# Fitting an antibody to a charged surface of TusB

The target site on TusB, a sulfurtransferase complex subunit from Enterobacteriaceae, poses a problem of mixed chemistry. Its helices and loops present several basic side chains among aromatic, aliphatic and polar groups. A binder must cover the nonpolar surface while compensating any charged or polar group that it deprives of water.

The target sequence is: MLYILSNSPLCCNFVLLLDILNKNDDLILIQDGVLAGLSNSIFYKKIRHMKYQKQLSIFAIQNDIVTRGLLNNFSKEIIIIDYKQFVDLTVKHKQQILWS

The starting antibody Fv is: VH: QVQLVESGGGVVRPGRSLRLSCAASGFTFSDYDMNWVRQAPGKGLEWVAYISSNGALKYYRDSVKGRFTISRDDSKNTLYLQMNSLRTEDTAVYYCARDLHSPFSSIPNPGAMDVWGLGTTVTVSS VL: DIVMTQSPLSLSVTPGEPASISCRSSQSHVDEDDVIIVDWYLQKPGHSPQLLIYLTSKRFSGVPDRFSGSGSGTEYTLKISRVEAEDVGVYYCMQSGPDPDTFGQGTKLEIK

Here is the predicted structure of the unmutated complex.
């Protein structure tokens, strides 16, 4: 299943999202959701913990990082992808969930 | 065969510049994050710089920030380290190293380096 | 920066005997999300480093099963169940938890 975060992790139950993900799911951060991928985010440690515990892949769209000026502070724990790779990710999964 | 080969090392005076290259072969270079790690004579290993597979993220140890620039050219399967304003404490063997993390792997990116080059020697002395 | 302190710094082992190398982080364990990931490398004399253990306990491809890694919190251990002559070299731990990645100072393993 593909989970899509488009809102700031401070404006939704982001910890619950991390808890429900499993090894066959992917998470992509878009729009304000890219704030979850900052290396100085309060969620940084939780993201690392859940990634290693569940062997997750977490993605973020490069354009949304760059337009917000976040690239120099972005975590290497998150896989930065372009729009073509995002399309490939949506094809990989039969279902997508917009997390709000 | 997966291989990394560094070049561009040499002897230079403090304040000068060098450009290191690392030629990659035997794997899809554009899929992998890459690192530079150095080892001063008789000393341990020290991480220097990181670049993500798409080149978007670059990280440096504090002592080299503003002086060193990591880059990659995926069309040439080559990693670079531009070293400006060299200091005597930059004297080391410089290794390029492939990050274990791959877009096709569920393994988290822990900074583990599975393929290392042979190293190129940089000596900075008066 | 996290300092990784290895112990011992030098180790002399009779072939066939076990060896143990510890690596301790300067960061105290605070809660369940304070995860440090430790990797182990061997640098044989005259060679580049090679990966032995990643994700604290996973053996890298081609590494003999006499090598094992363990640890949590601030203490991490590499064990060699039966040392062989080819195991000679310098062992480094590396943490990849908080940035930047940092190596221990190294442990030299020699054969008696």
């Amino acid at each position: 299943m593909l989970y899509i975060l488009s809102n700031s992790p401070l404006c939704c139950n982001f910890v619950l999202l991390l808890d429900i993900l499993n090894k066959n799911d992917d998470l992509i951060l878009i729009q304000d959701g890219v704030l979850a991928g900052l290396s100085n985010s309060i969620f940084y440690k939780k993201i690392r913990h859940m990634k290693y515990q569940k062997q997750l892949s977490i993605f973020a769209i490069q354009n949304d990082i760059v337009t917000r000026g976040l690239l120099n502070n972005f975590s290497k724990e998150i896989i930065i992808i372009d729009y073509k790779q995002f399309v490939d990710l949506t094809v990989k999964h039969k279902q997508q969930i917009l997390w709000s | 065969q997966v291989q990394l080969v560094e070049s561009g090392g040499g002897v230079v005076r403090p304040g000068r510049s060098l450009r290191l290259s690392c030629a990659a072969s035997g794997f899809t270079f554009s899929d992998y994050d890459m690192n530079w790690v150095r080892q001063a004579p008789g000393k341990g290993l020290e991480w220097v710089a990181y670049i993500s597979s798409n080149g978007a993220l670059k990280y440096y140890r504090d002592s080299v920030k503003g002086r060193f620039t990591i880059s990659r050219d995926d069309s040439k399967n080559t990693l670079y380290l531009q070293m400006n304003s060299l200091r005597t404490e930059d004297t080391a063997v410089y290794y390029c190293a492939r990050d274990l993390h791959s877009p096709f792997s569920s393994i988290p990116n822990p900074g583990a380096m599975d393929v290392w080059g042979l190293g190129t020697t940089v000596t900075v002395s008066s | 920066d996290i300092v990784m302190t290895q112990s011992p710094l030098s180790l002399s082992v009779t072939p066939g005997e076990p060896a143990s190398i510890s690596c301790r982080s300067s960061q105290s364990h605070v809660d369940e999300d304070d995860v440090i990931i430790v990797d182990w490398y061997l640098q044989k004399p005259g060679h580049s480093p090679q990966l032995l253990i990643y994700l604290t306990s996973k053996r890298f491809s081609g590494v003999p099963d006499r090598f094992s890694g363990s640890g949590s919190g601030t203490e991490y251990t590499l064990k060699i169940s039966r040392v062989e002559a080819e195991d000679v070299g310098v062992y480094y731990c590396m943490q990849s938890g908080p940035d930047p990645d940092t190596f221990g100072q190294g442990t030299k393993l020699e054969i008696k």

All structures and changes in binding described here are predicted, not measured. Numbering is sequential along each chain. Each trial is compared with the reference, the best design up to that point.

## Light-chain Asp34Ile

Asp34Ile is predicted to weaken binding and is dropped. In CDR-L1, the aspartate forms a salt bridge with target Lys45, whereas isoleucine finds no lasting partner. Nearby, light-chain Glu32 also loses its hold on target His49. Removing an acid from beside this basic helix probably explains the cost.

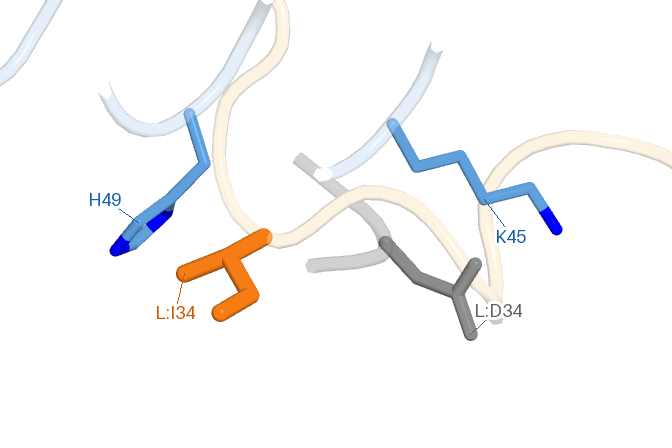
Light-chain Asp34Ile is shown with the old side chain in gray, the new in orange, and target Lys45 and His49 in blue. Dashes in these pictures mark polar contacts in a single prediction; some don't hold up in repeat predictions, and the text doesn't count them.

## Light-chain Pro100Ser

Pro100Ser is predicted to strengthen binding and enters the reference. The CDR-L3 proline makes no stable target contact, and serine only grazes target Lys76. However, the backbone of light-chain Gly97 gains a hydrogen bond to that lysine as other contacts shift, suggesting an indirect benefit through loop conformation.

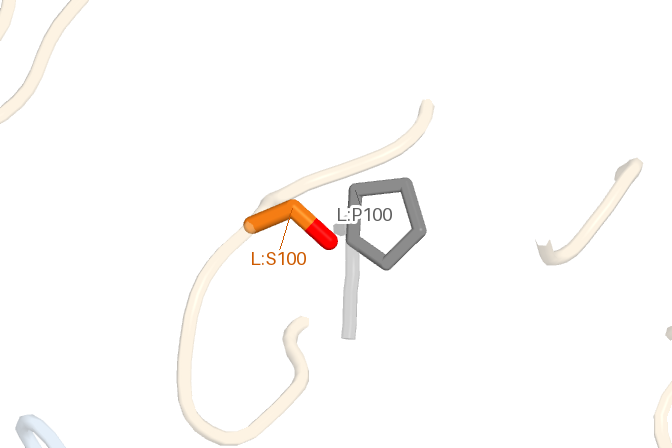
Light-chain Pro100Ser is shown, with no target residue near enough to draw.

## Light-chain Ser96Glu

Ser96Glu is also predicted to strengthen binding and is kept. Both residues make a backbone hydrogen bond to target Arg48, and glutamate brings a like charge near target Glu77, normally a liability. Light-chain Asp33 gains a hydrogen bond to target His49, but the contacts do not clearly explain the improvement.

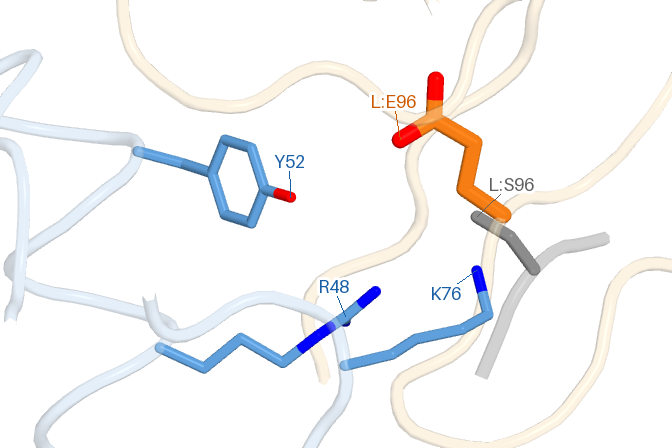
Light-chain Ser96Glu appears with target Arg48, Tyr52 and Lys76.

## Heavy-chain Tyr59Leu; light-chain Lys58Ser, Asp99Tyr and Asp101Asn

Together these edits are predicted to weaken binding greatly, and the reference stands. Heavy-chain Leu59 still rests against target Lys76 but cannot make tyrosine's hydrogen bonds to the target backbone at Asn72 and Phe74. Light-chain Asn101 gives up the salt bridge to target Lys76. Light-chain Ser58 loses a marginal contact with target Gln55, while light-chain Tyr99 settles against target Ser39. The lost polar bonds are plausible causes, although no edit is isolated.

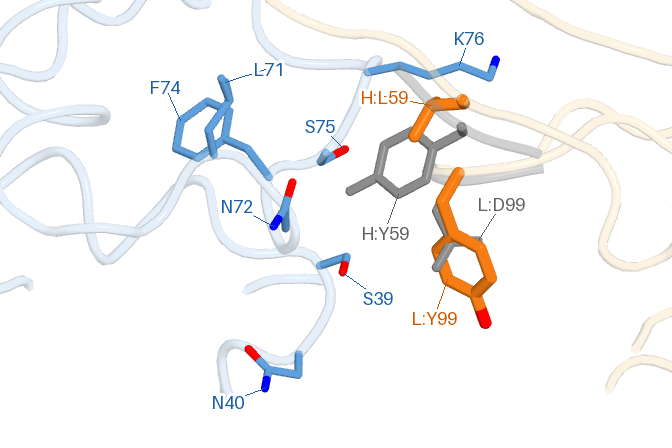
Heavy-chain Tyr59Leu and light-chain Asp99Tyr appear with target Ser39, Asn72, Phe74 and Lys76.

## Light-chain Leu55Asn

Leu55Asn is predicted to weaken binding and is discarded. This CDR-L2 leucine lies against target Tyr52, which asparagine scarcely reaches. The aromatic ring probably prefers a nonpolar neighbour to an amide. A hydrogen bond from heavy-chain Asn54 to the target Ile80 backbone also disappears.

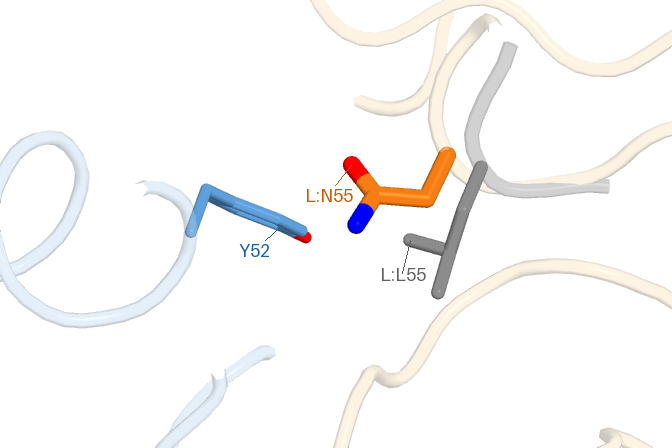
Light-chain Leu55Asn is drawn beside target Tyr52.

## Heavy-chain Asp99Asn

Asp99Asn is predicted to leave binding about the same and is not adopted. Neither side chain at this CDR-H3 position steadily engages the target, so the charge seems to matter little.

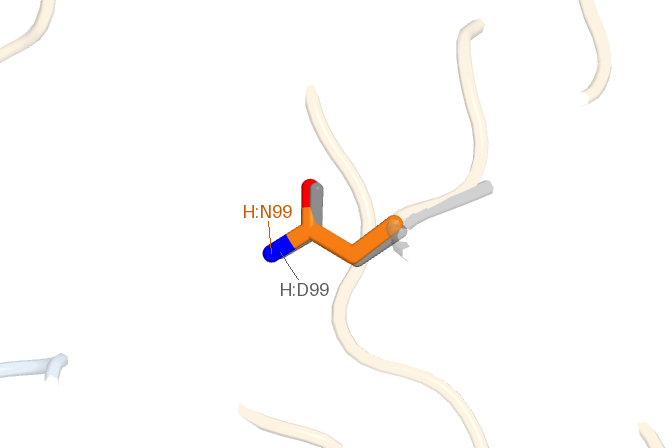
Heavy-chain Asp99Asn is shown, with no target residue in drawing range.

## Heavy-chain Leu57Met and Pro108Leu; light-chain Glu32His and Ile36Asp

This combination is predicted to weaken binding sharply and is rejected. Heavy-chain Met57 keeps leucine's contacts with target Phe74, Lys76 and Ile80 but exchanges Leu71 for Ser75. Heavy-chain Leu108 only skims target Gln55, where proline packs. Light-chain His32 loses a faint contact with target His49, and light-chain Asp36, like isoleucine, hardly meets target Arg48. Neighbouring light-chain Ile37 also parts from target Tyr52. The damage may be distributed and cannot be assigned to one edit.

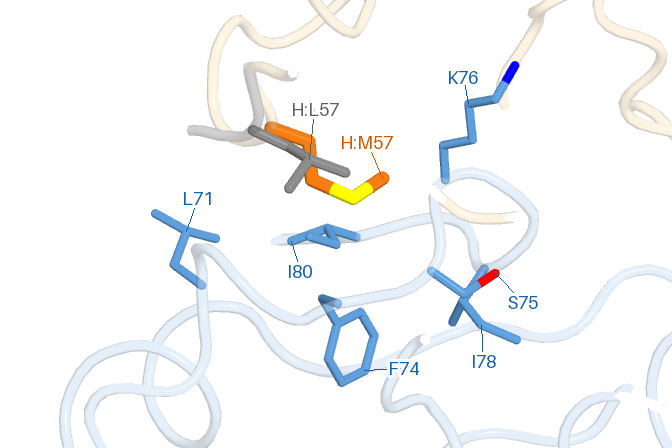
Heavy-chain Leu57Met appears among target Leu71, Phe74, Ser75, Lys76 and Ile80.

## Heavy-chain Gly111Asn

With Gly111Asn, predicted binding is essentially unchanged, so glycine stays. Asparagine adds a hydrogen bond to target Lys76 where glycine has no regular contact. The bond may merely repay the cost of displacing water.

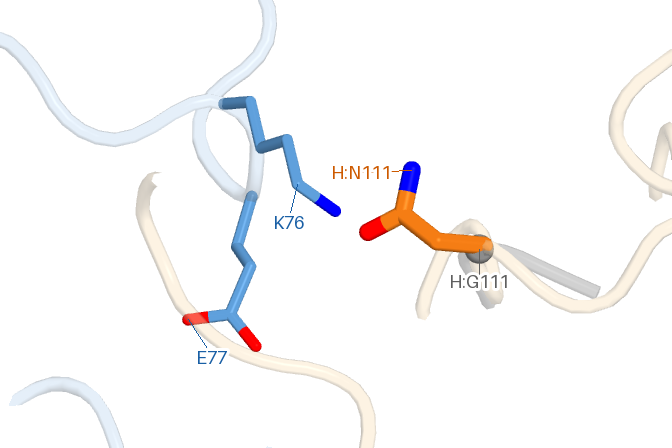
Heavy-chain Gly111Asn is drawn with target Lys76 and Glu77.

## Heavy-chain Ala56Ile; light-chain Asp33Tyr, Gly97Thr and Asp99Glu

These edits are predicted to strengthen binding, and all are carried forward. Heavy-chain Ile56 adds target Ile80 to alanine's contacts with Gln62 and Leu71. Light-chain Tyr33 trades a salt bridge and a hydrogen bond for packing along target Lys45, Lys46 and His49. Light-chain Thr97 preserves the backbone bond to target Lys76, and the longer light-chain Glu99 hydrogen-bonds to target Ser39. Light-chain Asp31 also gains a salt bridge with target Lys45. Greater reach may help, but the credit belongs to the group.

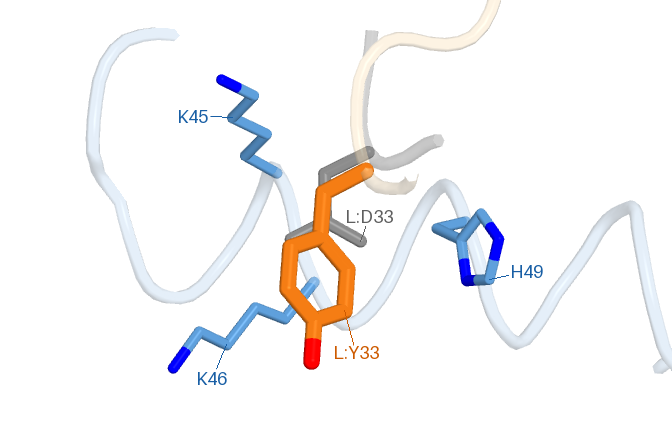
Light-chain Asp33Tyr appears with target Lys45, Lys46 and His49.

## Heavy-chain Pro103Ile, Ser105Pro and Pro108Ser

This redistribution of CDR-H3 prolines is predicted to strengthen binding and gives the new reference. Heavy-chain position 103 remains peripheral, but Pro105 meets target Ser57 and Ile79, where serine has no steady partner. Heavy-chain Ser108 replaces packing on target Gln55 with a backbone hydrogen bond to Lys51 and contact with Tyr52. Heavy-chain His101 also gains a bond to the target Glu77 backbone. Because proline restricts backbone geometry, the edits may jointly improve the loop's fit.

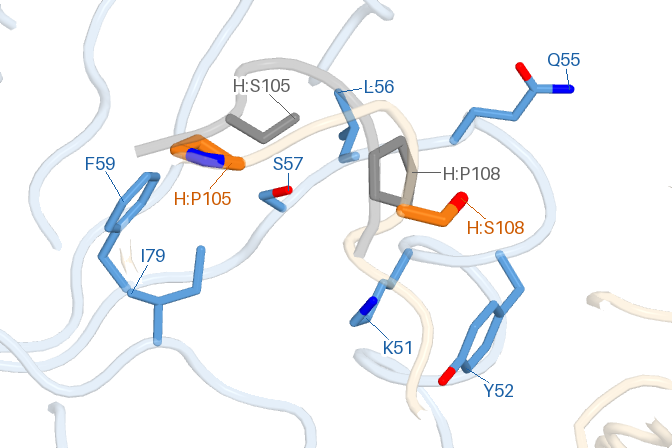
Heavy-chain Pro108Ser and Ser105Pro appear with target Lys51, Tyr52, Gln55, Ser57 and Ile79.

## Heavy-chain Tyr59Gln

Tyr59Gln is predicted to weaken binding and is set aside. The CDR-H2 tyrosine hydrogen-bonds to the target backbone at Asn72 and Phe74 and packs against Asn72 and Lys76. Glutamine only brushes this loop. Although it can donate hydrogen bonds, it is probably too short to supply them here.

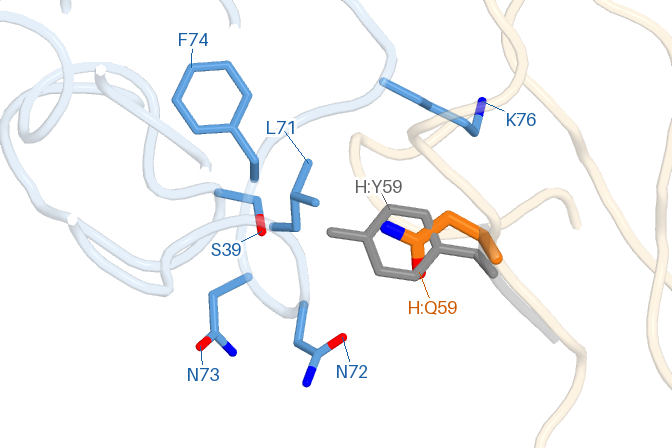
Heavy-chain Tyr59Gln is drawn with target Asn72, Phe74 and Lys76.

## Heavy-chain Tyr59Arg

Tyr59Arg is predicted to leave binding much as it is, and tyrosine remains. Arginine hydrogen-bonds to the target backbone at Leu71, Asn72 and Phe74, although some contacts elsewhere lapse. Considered alongside leucine and glutamine, it suggests that this position needs a donor with long reach, not necessarily a ring.

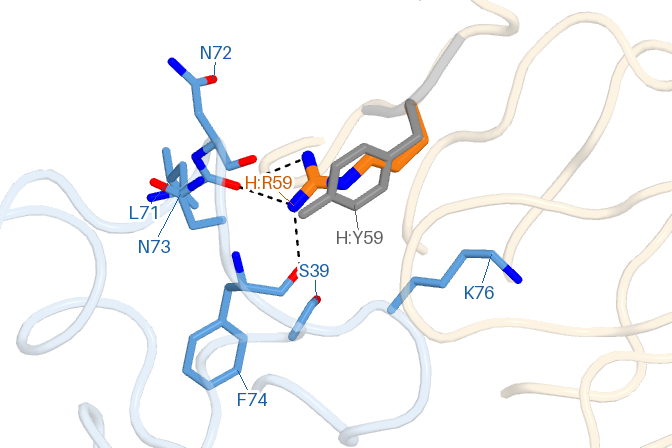
Heavy-chain Tyr59Arg is drawn with target Leu71, Asn72 and Phe74.

## Heavy-chain Ile56Val, Pro105Ser and Ile107Glu; light-chain Thr97Gly

This set is predicted to have little net effect on binding and is not retained. Heavy-chain Val56 still contacts target Gln62 and Leu71, heavy-chain Glu107 still contacts target Gln55, and light-chain Gly97 keeps the backbone bond to target Lys76. Heavy-chain Ser105 exchanges proline's packing for hydrogen bonds to target Asp26, Ser57 and Lys92 and contact with Phe59. These gains may offset light-chain packing lost at target Tyr44 and Arg48.

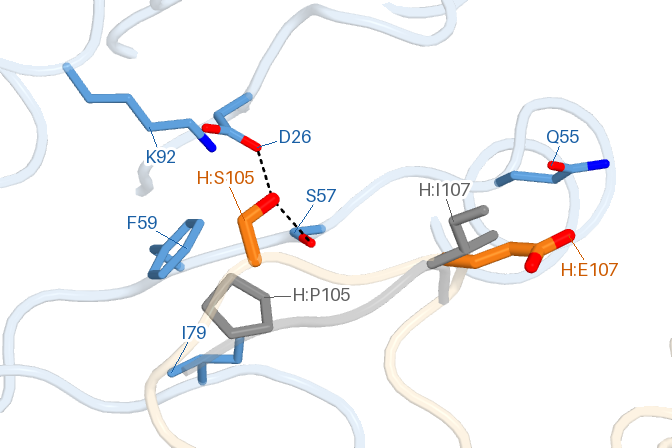
Heavy-chain Pro105Ser and Ile107Glu appear with target Asp26, Gln55, Ser57, Phe59 and Lys92.

## Heavy-chain Asn54Met and Asn109Ile; light-chain Tyr33Phe and Asp101Arg

Jointly, these edits are predicted to weaken binding, and none is kept. Light-chain Arg101 replaces the salt bridge to target Lys76 with a close like charge, a likely penalty. It is not the only candidate, however. Heavy-chain Met54 substitutes packing for a hydrogen bond to target Gln62, heavy-chain Ile109 loses target Ile79, and light-chain Phe33 loses target Lys46.

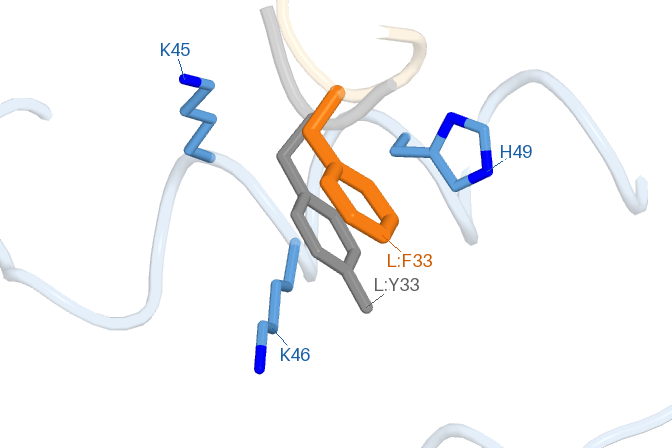
Light-chain Tyr33Phe appears with target Lys45, Lys46 and His49.

## Light-chain Ser100Tyr

Ser100Tyr makes no appreciable difference to predicted binding, so serine stays. Both residues make only glancing contact with target Lys76. Tolerance of such different sizes suggests that the earlier gain here comes from removing proline.

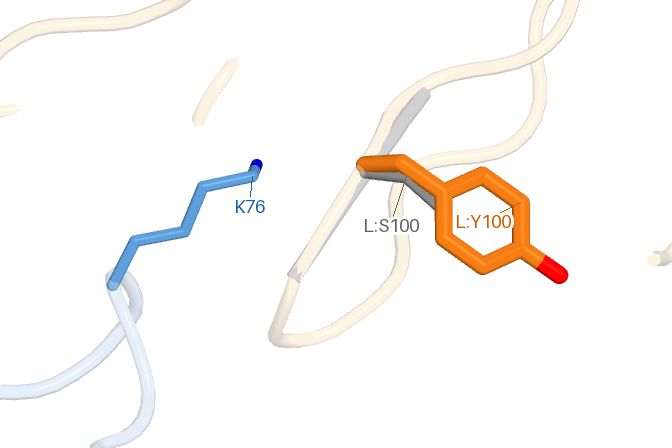
Light-chain Ser100Tyr is drawn beside target Lys76.

## Light-chain Tyr33Asp

The reversion Tyr33Asp is predicted to leave binding about level, and the reference is unchanged. Aspartate recovers its salt bridge to target Lys46 and hydrogen bond to His49 in place of ring packing, while light-chain Asp31 loses its bridge to target Lys45. The two arrangements appear comparable, so tyrosine is unlikely to explain its group's earlier gain alone.

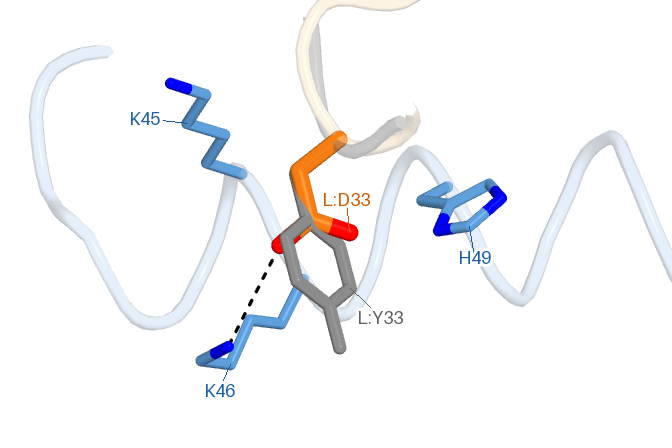
Light-chain Tyr33Asp is shown with target Lys45, Lys46 and His49.

## Heavy-chain Ile103Pro and Pro105Ser; light-chain Thr97Gly and Glu99Asp

These reversions are predicted to weaken binding and are rejected. Heavy-chain Pro103 gains packing against target Ile79, but heavy-chain Ser105 loses proline's contacts and this time forms no compensating bonds. Light-chain Gly97 retains its backbone bond, while the shorter light-chain Asp99 loses the hydrogen bond to target Ser39. Both losses plausibly contribute, though they cannot be separated.

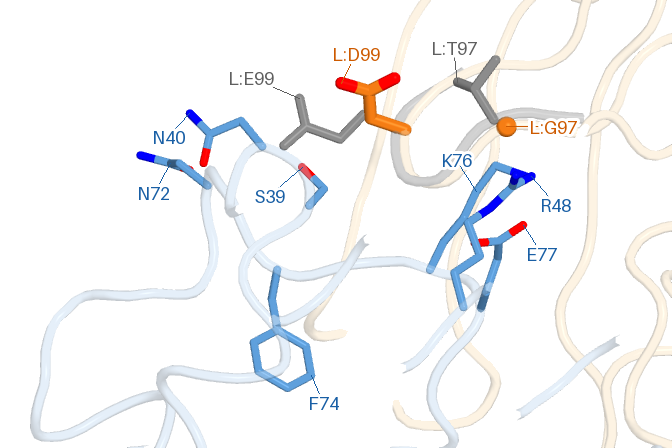
Light-chain Glu99Asp and Thr97Gly appear with target Ser39, Arg48 and Lys76.

## The resulting design and what the site favors

The best design is the reference established by the three CDR-H3 edits, and it is predicted to bind far more strongly than the start. It carries heavy-chain Ala56Ile, Pro103Ile, Ser105Pro and Pro108Ser, with light-chain Asp33Tyr, Ser96Glu, Gly97Thr, Asp99Glu and Pro100Ser.

Its sequence is: VH: QVQLVESGGGVVRPGRSLRLSCAASGFTFSDYDMNWVRQAPGKGLEWVAYISSNGILKYYRDSVKGRFTISRDDSKNTLYLQMNSLRTEDTAVYYCARDLHSIFPSISNPGAMDVWGLGTTVTVSS VL: DIVMTQSPLSLSVTPGEPASISCRSSQSHVDEYDVIIVDWYLQKPGHSPQLLIYLTSKRFSGVPDRFSGSGSGTEYTLKISRVEAEDVGVYYCMQETPESDTFGQGTKLEIK

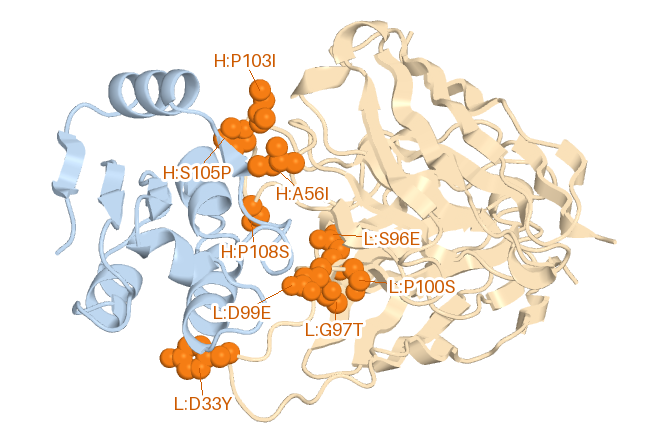
The final complex shows the target in pale blue, the binder in pale orange, and side chains that differ from the start as orange spheres.

The predictions favor acids opposite the target's lysines: light-chain Asp34 at target Lys45 and, on evidence from combined edits, light-chain Asp101 at target Lys76. They also favor a nonpolar side chain at light-chain position 55 against target Tyr52, and a long hydrogen-bond donor, tyrosine or arginine, at heavy-chain position 59. Light-chain position 33 accepts either tyrosine or aspartate, while position 96 prefers glutamate to serine for unclear reasons.

Grouped edits lend more tentative support to aliphatic residues at heavy-chain positions 56 and 57 against target Leu71, a CDR-H3 that reaches target Tyr52, Ser57 and Ile79, and light-chain Glu99 at target Ser39. The predictions argue against removing or reversing the charges at light-chain positions 34 and 101, shortening the donor at heavy-chain position 59, or keeping proline at light-chain position 100. An added hydrogen bond alone does not assure stronger predicted binding.